User: The target is transcription antitermination protein NusB from Agrobacterium fabrum.

Target sequence: MSDVENGGEPRQPSVKPANQRGAARLAAVQALYQMDVGGTGVMEVVAEYEAHRLGQEVDGDTYLKADPSWFRSIVSGVVRDQTKIDPLVRSALLEDWPLSRLDATVRAILRAGTFEILERKDVPVAVIVTEYVEIARAFFEHDEPKLVNAVLDRIAKQVRGEAKR

Starting minibinder: MSEKIKEELEEELKKLLKFLKKHKSLSESIKEVLLQQVKSMLKMVKEPDFDEKEEKFVRFSIKFIMKLLAKH

Here is the predicted structure of the unmutated complex.
Amino acid sequence: MSDVENGGEPRQPSVKPANQRGAARLAAVQALYQMDVGGTGVMEVVAEYEAHRLGQEVDGDTYLKADPSWFRSIVSGVVRDQTKIDPLVRSALLEDWPLSRLDATVRAILRAGTFEILERKDVPVAVIVTEYVEIARAFFEHDEPKLVNAVLDRIAKQVRGEAKR
Amino acid sequence: MSEKIKEELEEELKKLLKFLKKHKSLSESIKEVLLQQVKSMLKMVKEPDFDEKEEKFVRFSIKFIMKLLAKH
């Protein structure tokens, strides 16, 4: 007997690695922003986010989980490698001005994106750039997403010999 | 931790929750991440052991999310 009664379209599984990594990227940008603006240390930020902010069940509702290891890798990695990351970001800006002139959210996005370009060779440049531009578009309408795209693309050329396209 | 501070934070978080639920231009994945965070913070504020360290995290989260709402 064949199972011709498999039923209708099942609900999409709630967890895909790409969705969890995207959520982790947003959480990492948020954490980096808080460290930058608020002066909170990396250990305290990571502990808070892993305990409360990475997509746990709340009052019976299930939310998209941010991948905890991906989140921790980005946040801790930006801190560990800041002396390499920040000069790359600064050199990729066409205008010769300090990183402190950037909006703090833009700076967090650029730091996280640069970390992934440097350390996540398993992730295509196009995916990294697209994901961080999407985060920028959530907060800004016009110039900042274009800046994020241009800066990360330029860093990818320098670091990997490739660009988004 | 004073009850006045907890009530202030709870009110702010409820306003954020309402704005996030009605926000049209956010991608669904971004909206879902931020909604979960706001709901989690609402529970934290009500806990008896809510302290100044947690208050700092909540206030910065509000500031971060408010930047998104100021754009829209």

Advisor: All structures and binding outcomes here are computed predictions, not measurements.

User: Would the Ser61→Asp mutant hurt the binder's grip on the target?

Advisor: No, it is predicted to improve it. On binder helix 3, serine hydrogen-bonds to target Arg53. Aspartate makes that a salt bridge and adds a hydrogen bond to target Tyr49, so a negative charge appears to suit this polar site. This mutant becomes the parent, the design that further edits build on.

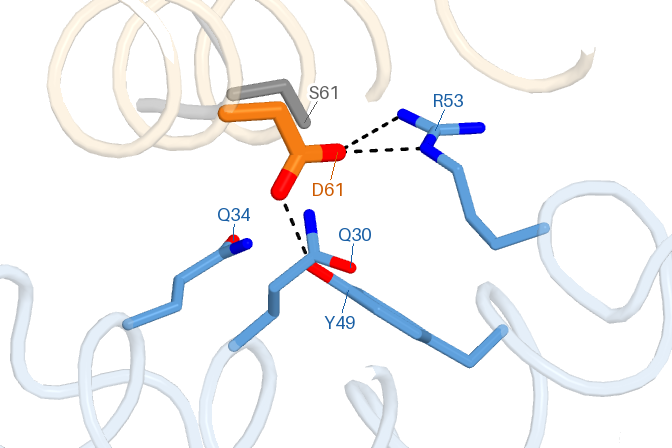
Ser61→Asp, with the old side chain gray, the new one orange, and target Gln30, Gln34, Tyr49 and Arg53 blue. Dashes in these pictures mark polar contacts in a single prediction; the text follows the consensus of the predictions, so the two can differ.

User: What's the likely effect of Asp61→Leu?

Advisor: Likely a loss in binding. Leucine cannot keep the bonds to target Tyr49 and Arg53, and it only grazes the surface, apparently offering little packing in return. Asp61 stays.

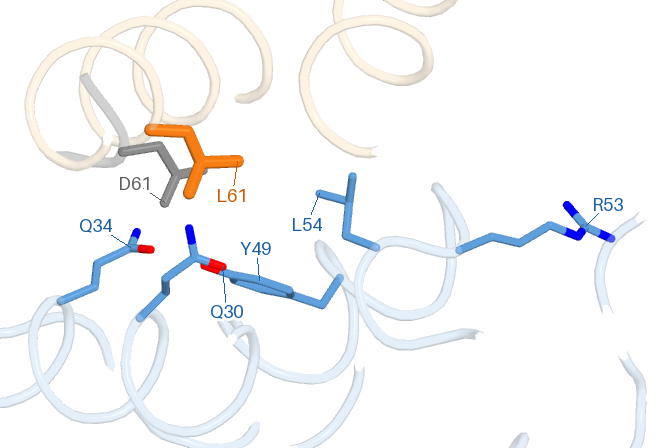
Asp61→Leu near target Tyr49, Arg53 and Leu54.

User: How should Leu68→Arg rank against the parent?

Advisor: Below it in predicted binding. Leucine, late in helix 3, rests against target Phe139. Arginine keeps that contact, reaches target Phe140 and pairs with target Asp103, but binder Gln37 loses a hydrogen bond and binder Lys39 a salt bridge. Accommodating the longer, charged side chain may disturb the wider fit.

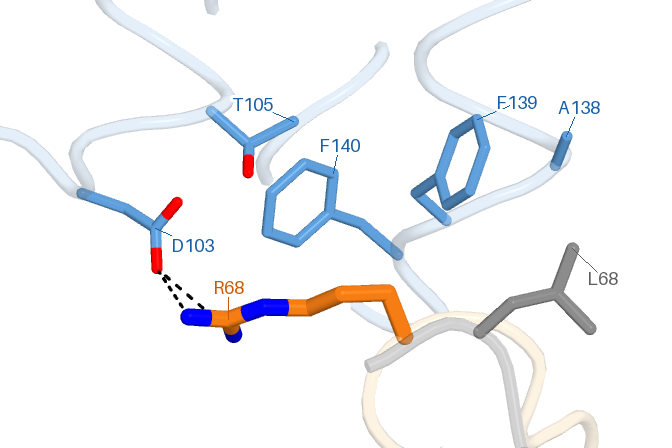
Leu68→Arg near target Asp103, Phe139 and Phe140.

User: Is Glu54→Asp worse at binding than the parent?

Advisor: Yes, it is predicted to be worse. Either acid on helix 3 sits near the like charge of target Glu48, so shortening does not remove that mismatch. Some contacts elsewhere drop away, including binder Ile30 against target Ala138, but nothing local explains the loss.

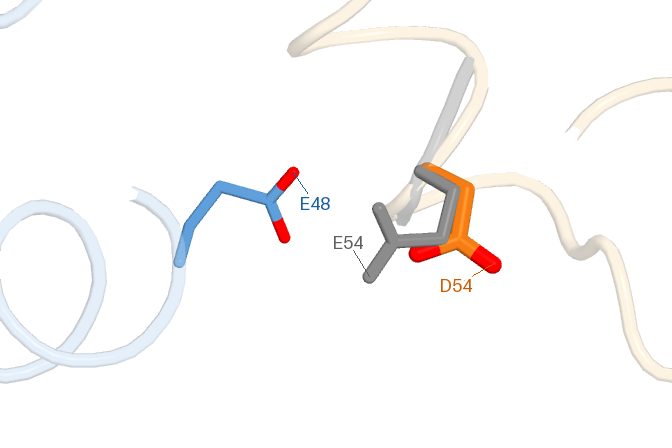
Glu54→Asp beside target Glu48.

User: How would you describe the impact of Met44→Gln on binding?

Advisor: Positive, most likely. Methionine on helix 2 lies against target His52. Glutamine preserves that packing and hydrogen-bonds to target Glu48 and Arg53. Its amide both donates and accepts hydrogen bonds, which probably suits these oppositely charged neighbors. Gln44 joins the parent.

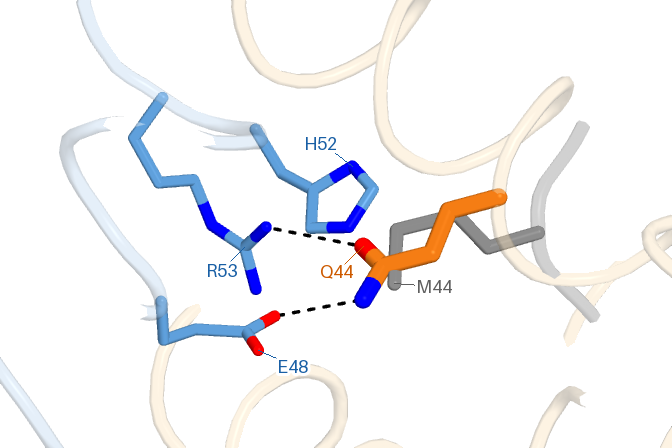
Met44→Gln among target Glu48, His52 and Arg53.

User: Would Glu47→Asn with Lys53→Tyr hurt the binder's grip?

Advisor: No, predicted binding holds steady. Binder loop residue 47 loses a faint contact with target His52, while residue 53 on helix 3 only brushes target Glu44 in either form. Both look peripheral, and neither edit is kept.

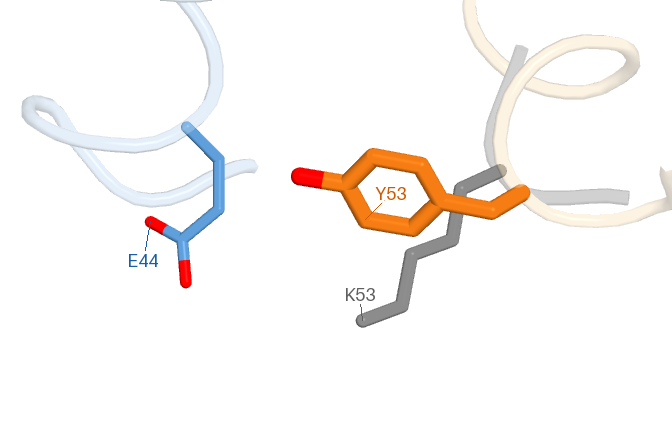
Lys53→Tyr beside target Glu44.

User: What's the likely effect of Gln36→Ser?

Advisor: Likely no real change. The shorter helix 2 side chain still meets target Tyr63 but gives up target Gly55 and a hydrogen bond to the target's Arg53 backbone. A new bond from binder Ser27 to target Glu134 may compensate. The parent keeps Gln36.

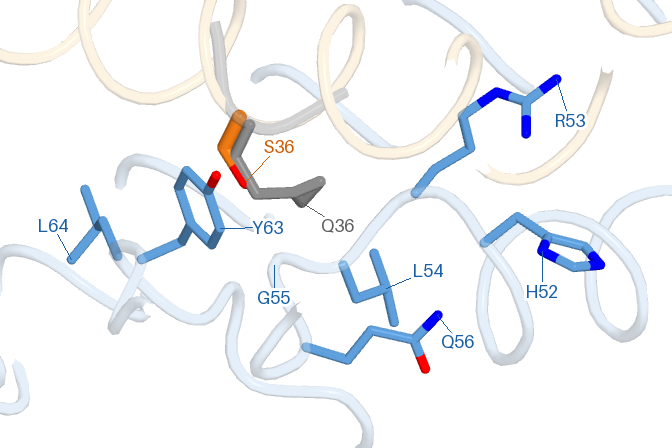
Gln36→Ser near target Arg53, Gly55 and Tyr63.

User: Where should Lys67→Arg rank against the parent?

Advisor: Level with it in modelled binding, so lysine stays. From helix 3, lysine forms a salt bridge with target Asp103 and a hydrogen bond with target Thr105. Arginine loses both and merely skims target Tyr33. The contacts don't explain why this is tolerated.

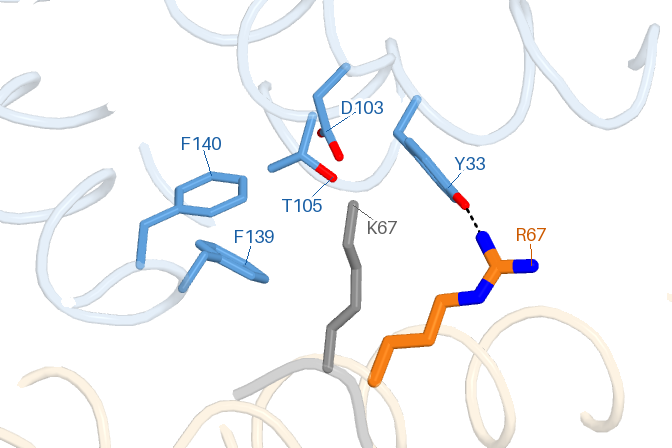
Lys67→Arg near target Tyr33, Asp103 and Thr105.

User: Is the mutant with Phe57→Thr and Phe60→Lys worse than the parent?

Advisor: Yes, its predicted binding is far worse. These helix 3 rings together cover the target's Gln34, Val37, Gly38, Thr40, Glu44, Val45 and Glu48. The replacements add hydrogen bonds but abandon much of that packing, including both valines. Lost nonpolar burial is a plausible cause, though neither edit can be blamed alone.

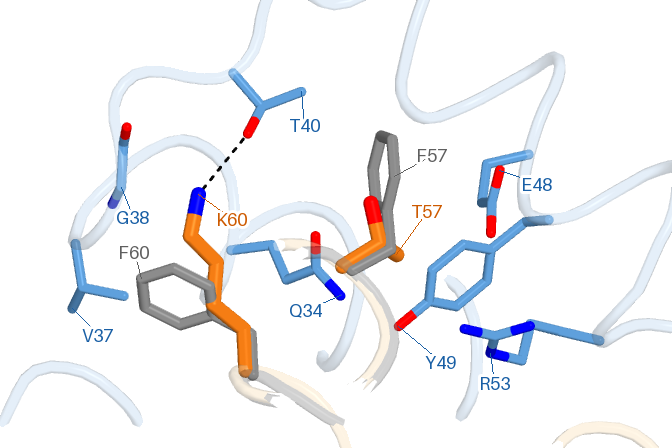
Phe57→Thr and Phe60→Lys near target Gln34, Val37, Gly38, Thr40 and Glu48.

User: What impact would Asp61→Tyr have on binding?

Advisor: Negative, most likely. In the parent, aspartate bonds to target Gln34, Tyr49 and Arg53, whereas tyrosine makes only glancing contacts. Taken with serine and leucine, this suggests that neither a hydroxyl nor bulk can replace a compact carboxylate here.

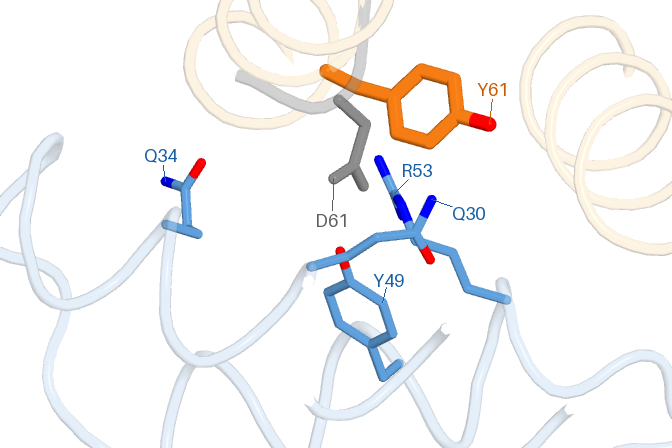
Asp61→Tyr among target Gln30, Gln34, Tyr49 and Arg53.

User: Would Glu47→Leu weaken the binder's hold?

Advisor: No, binding is expected to stay about the same. Both side chains hardly reach target His52 from the binder loop, so their chemistry probably matters little. The parent is unchanged.

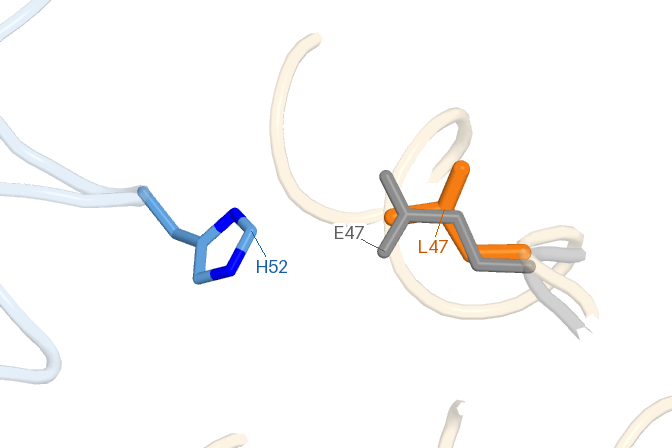
Glu47→Leu beside target His52.

User: What's the likely effect of Ser29→Leu with Phe60→Tyr?

Advisor: Likely a gain in binding. Serine on helix 2 scarcely engages the target, while leucine settles against target Asn19, Gly22 and Leu64. Tyrosine keeps phenylalanine's contacts with target Gln34, Val37 and Gly38, and binder Asp61 gains a hydrogen bond to target Gln30. The added packing may help, but the edits' contributions cannot be separated. Both enter the parent.

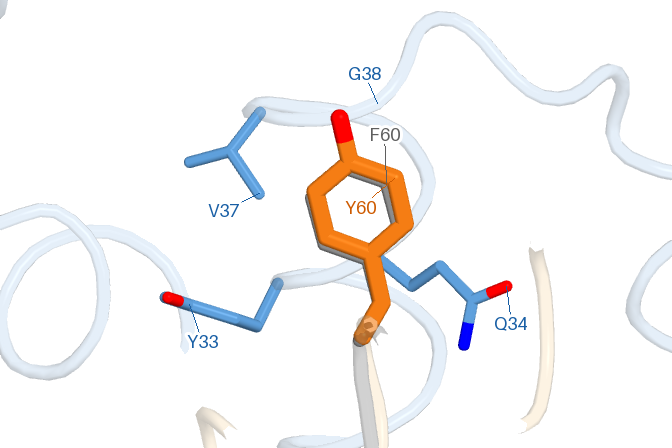
Phe60→Tyr near target Tyr33, Gln34, Val37 and Gly38.

User: How should Glu28→Asn with Phe64→Tyr rank against that parent?

Advisor: Below it, by prediction. On helix 2, asparagine reaches target Pro13 and the target's Arg11 backbone, where glutamate had no lasting contact. On helix 3, tyrosine retains target Gln30, Tyr33 and Phe139 but loses target Leu26 and Val29. Its hydroxyl may fit this largely nonpolar patch poorly, although the pairing leaves the cause uncertain. Neither edit is kept.

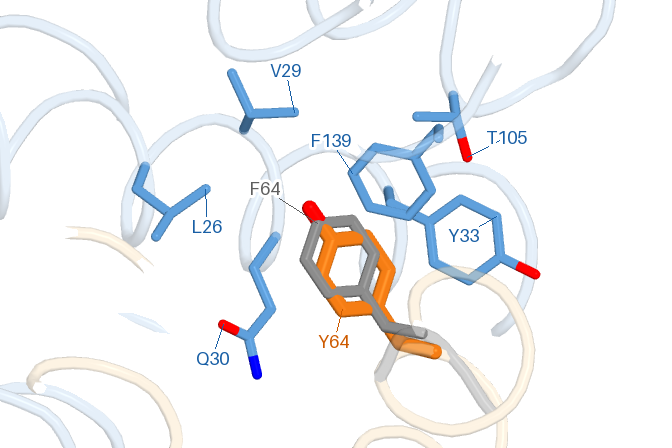
Phe64→Tyr among target Leu26, Val29, Gln30, Tyr33 and Phe139.

User: Is Lys56→Gln worse at binding than the parent?

Advisor: No, they are predicted to be comparable. Both residues hydrogen-bond from helix 3 to the backbone of target Gly38. Glutamine trades packing there for a bond to target Thr40, apparently an even exchange. Lys56 remains.

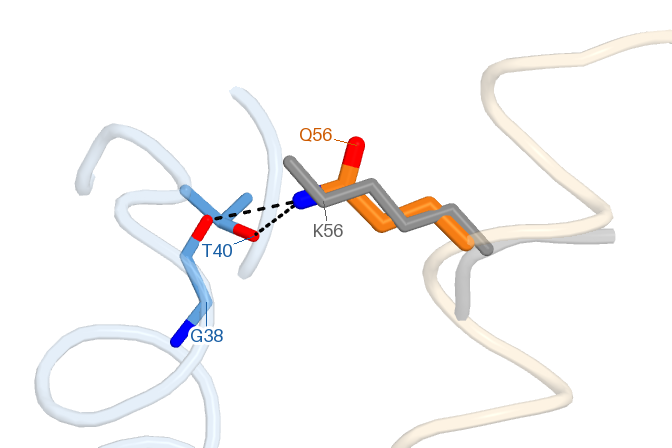
Lys56→Gln beside target Gly38 and Thr40.

User: How would you describe the impact of Leu34→Phe?

Advisor: Positive, according to the prediction. In the parent, this helix 2 leucine only grazes target Leu26. The larger phenylalanine sits against it, probably filling space and burying more nonpolar surface. Phe34 is carried forward.

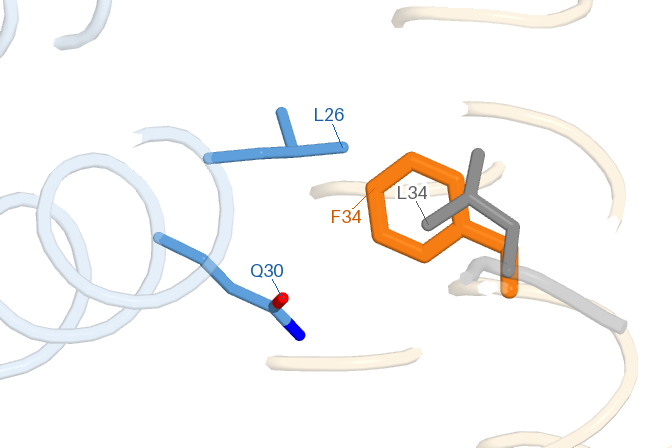
Leu34→Phe beside target Leu26 and Gln30.

User: Would Tyr60→Ile hurt the binder's grip?

Advisor: No, modelled binding holds steady. Isoleucine keeps target Gln34 and Val37 and exchanges target Gly38 for Tyr33, suggesting that hydrophobic bulk serves here even without a ring. The parent retains Tyr60.

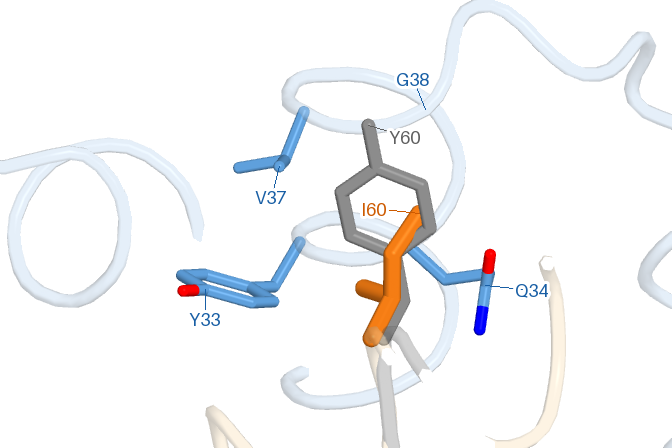
Tyr60→Ile near target Tyr33, Gln34, Val37 and Gly38.

User: What's the likely effect of Lys18→Arg with Lys63→Met?

Advisor: Likely no real change. Before and after, residue 18 on binder helix 1 has no persistent target contact, and residue 63 on helix 3 just brushes target Tyr33. Binder His72 loses a hydrogen bond to the target's Ala138 backbone at no evident cost. Neither edit is adopted.

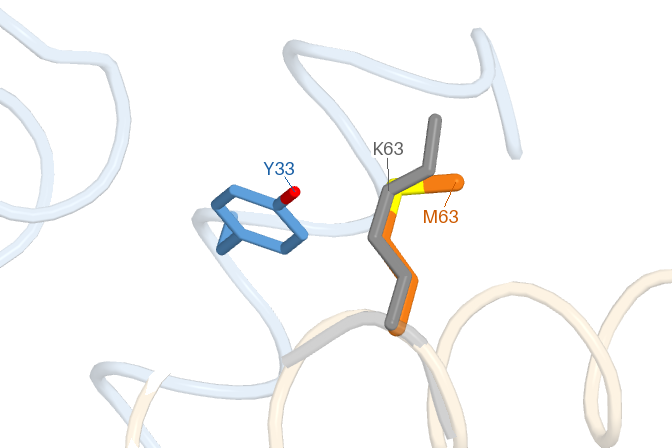
Lys63→Met beside target Tyr33.

User: Which design comes out best overall?

Advisor: The one combining Ser29→Leu, Leu34→Phe, Met44→Gln, Phe60→Tyr and Ser61→Asp. It is predicted to bind far better than the starting design, with a confidently modelled interface.

Final sequence: MSEKIKEELEEELKKLLKFLKKHKSLSELIKEVFLQQVKSMLKQVKEPDFDEKEEKFVRYDIKFIMKLLAKH

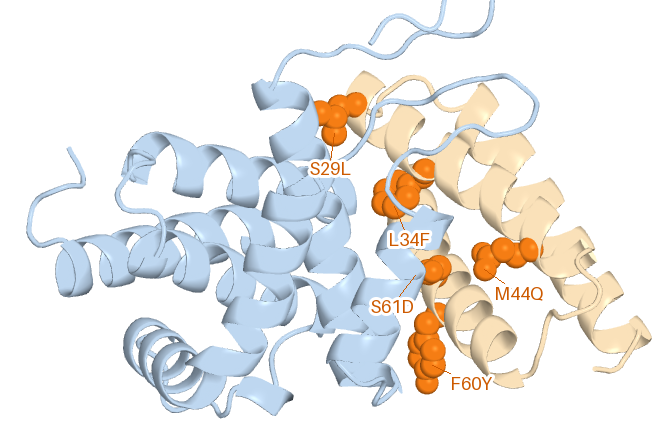
The final complex, with the target pale blue, the binder pale orange and side chains that differ from the start as orange spheres.

User: What does this target want from a binder?

Advisor: The predictions favor a polar center flanked by hydrophobic packing from helices 2 and 3. At the center, they prefer a short acid at binder position 61 for target Arg53 and Tyr49, and an amide at binder position 44 for target Glu48 and Arg53.

Around it, they favor binder Phe34 against target Leu26 and binder Leu68 against target Phe139, with either tyrosine or isoleucine at binder position 60. The binder's Leu29, Phe57 and Phe64 also supply packing, though their support comes from paired edits. Binder positions 36, 47, 56 and 67 tolerate the substitutions tried.

On the binder, the predictions discourage bulky uncharged residues at 61, arginine at 68, aspartate at 54, the pairing of Asn28 with Tyr64, and above all replacing both rings at 57 and 60 with polar side chains.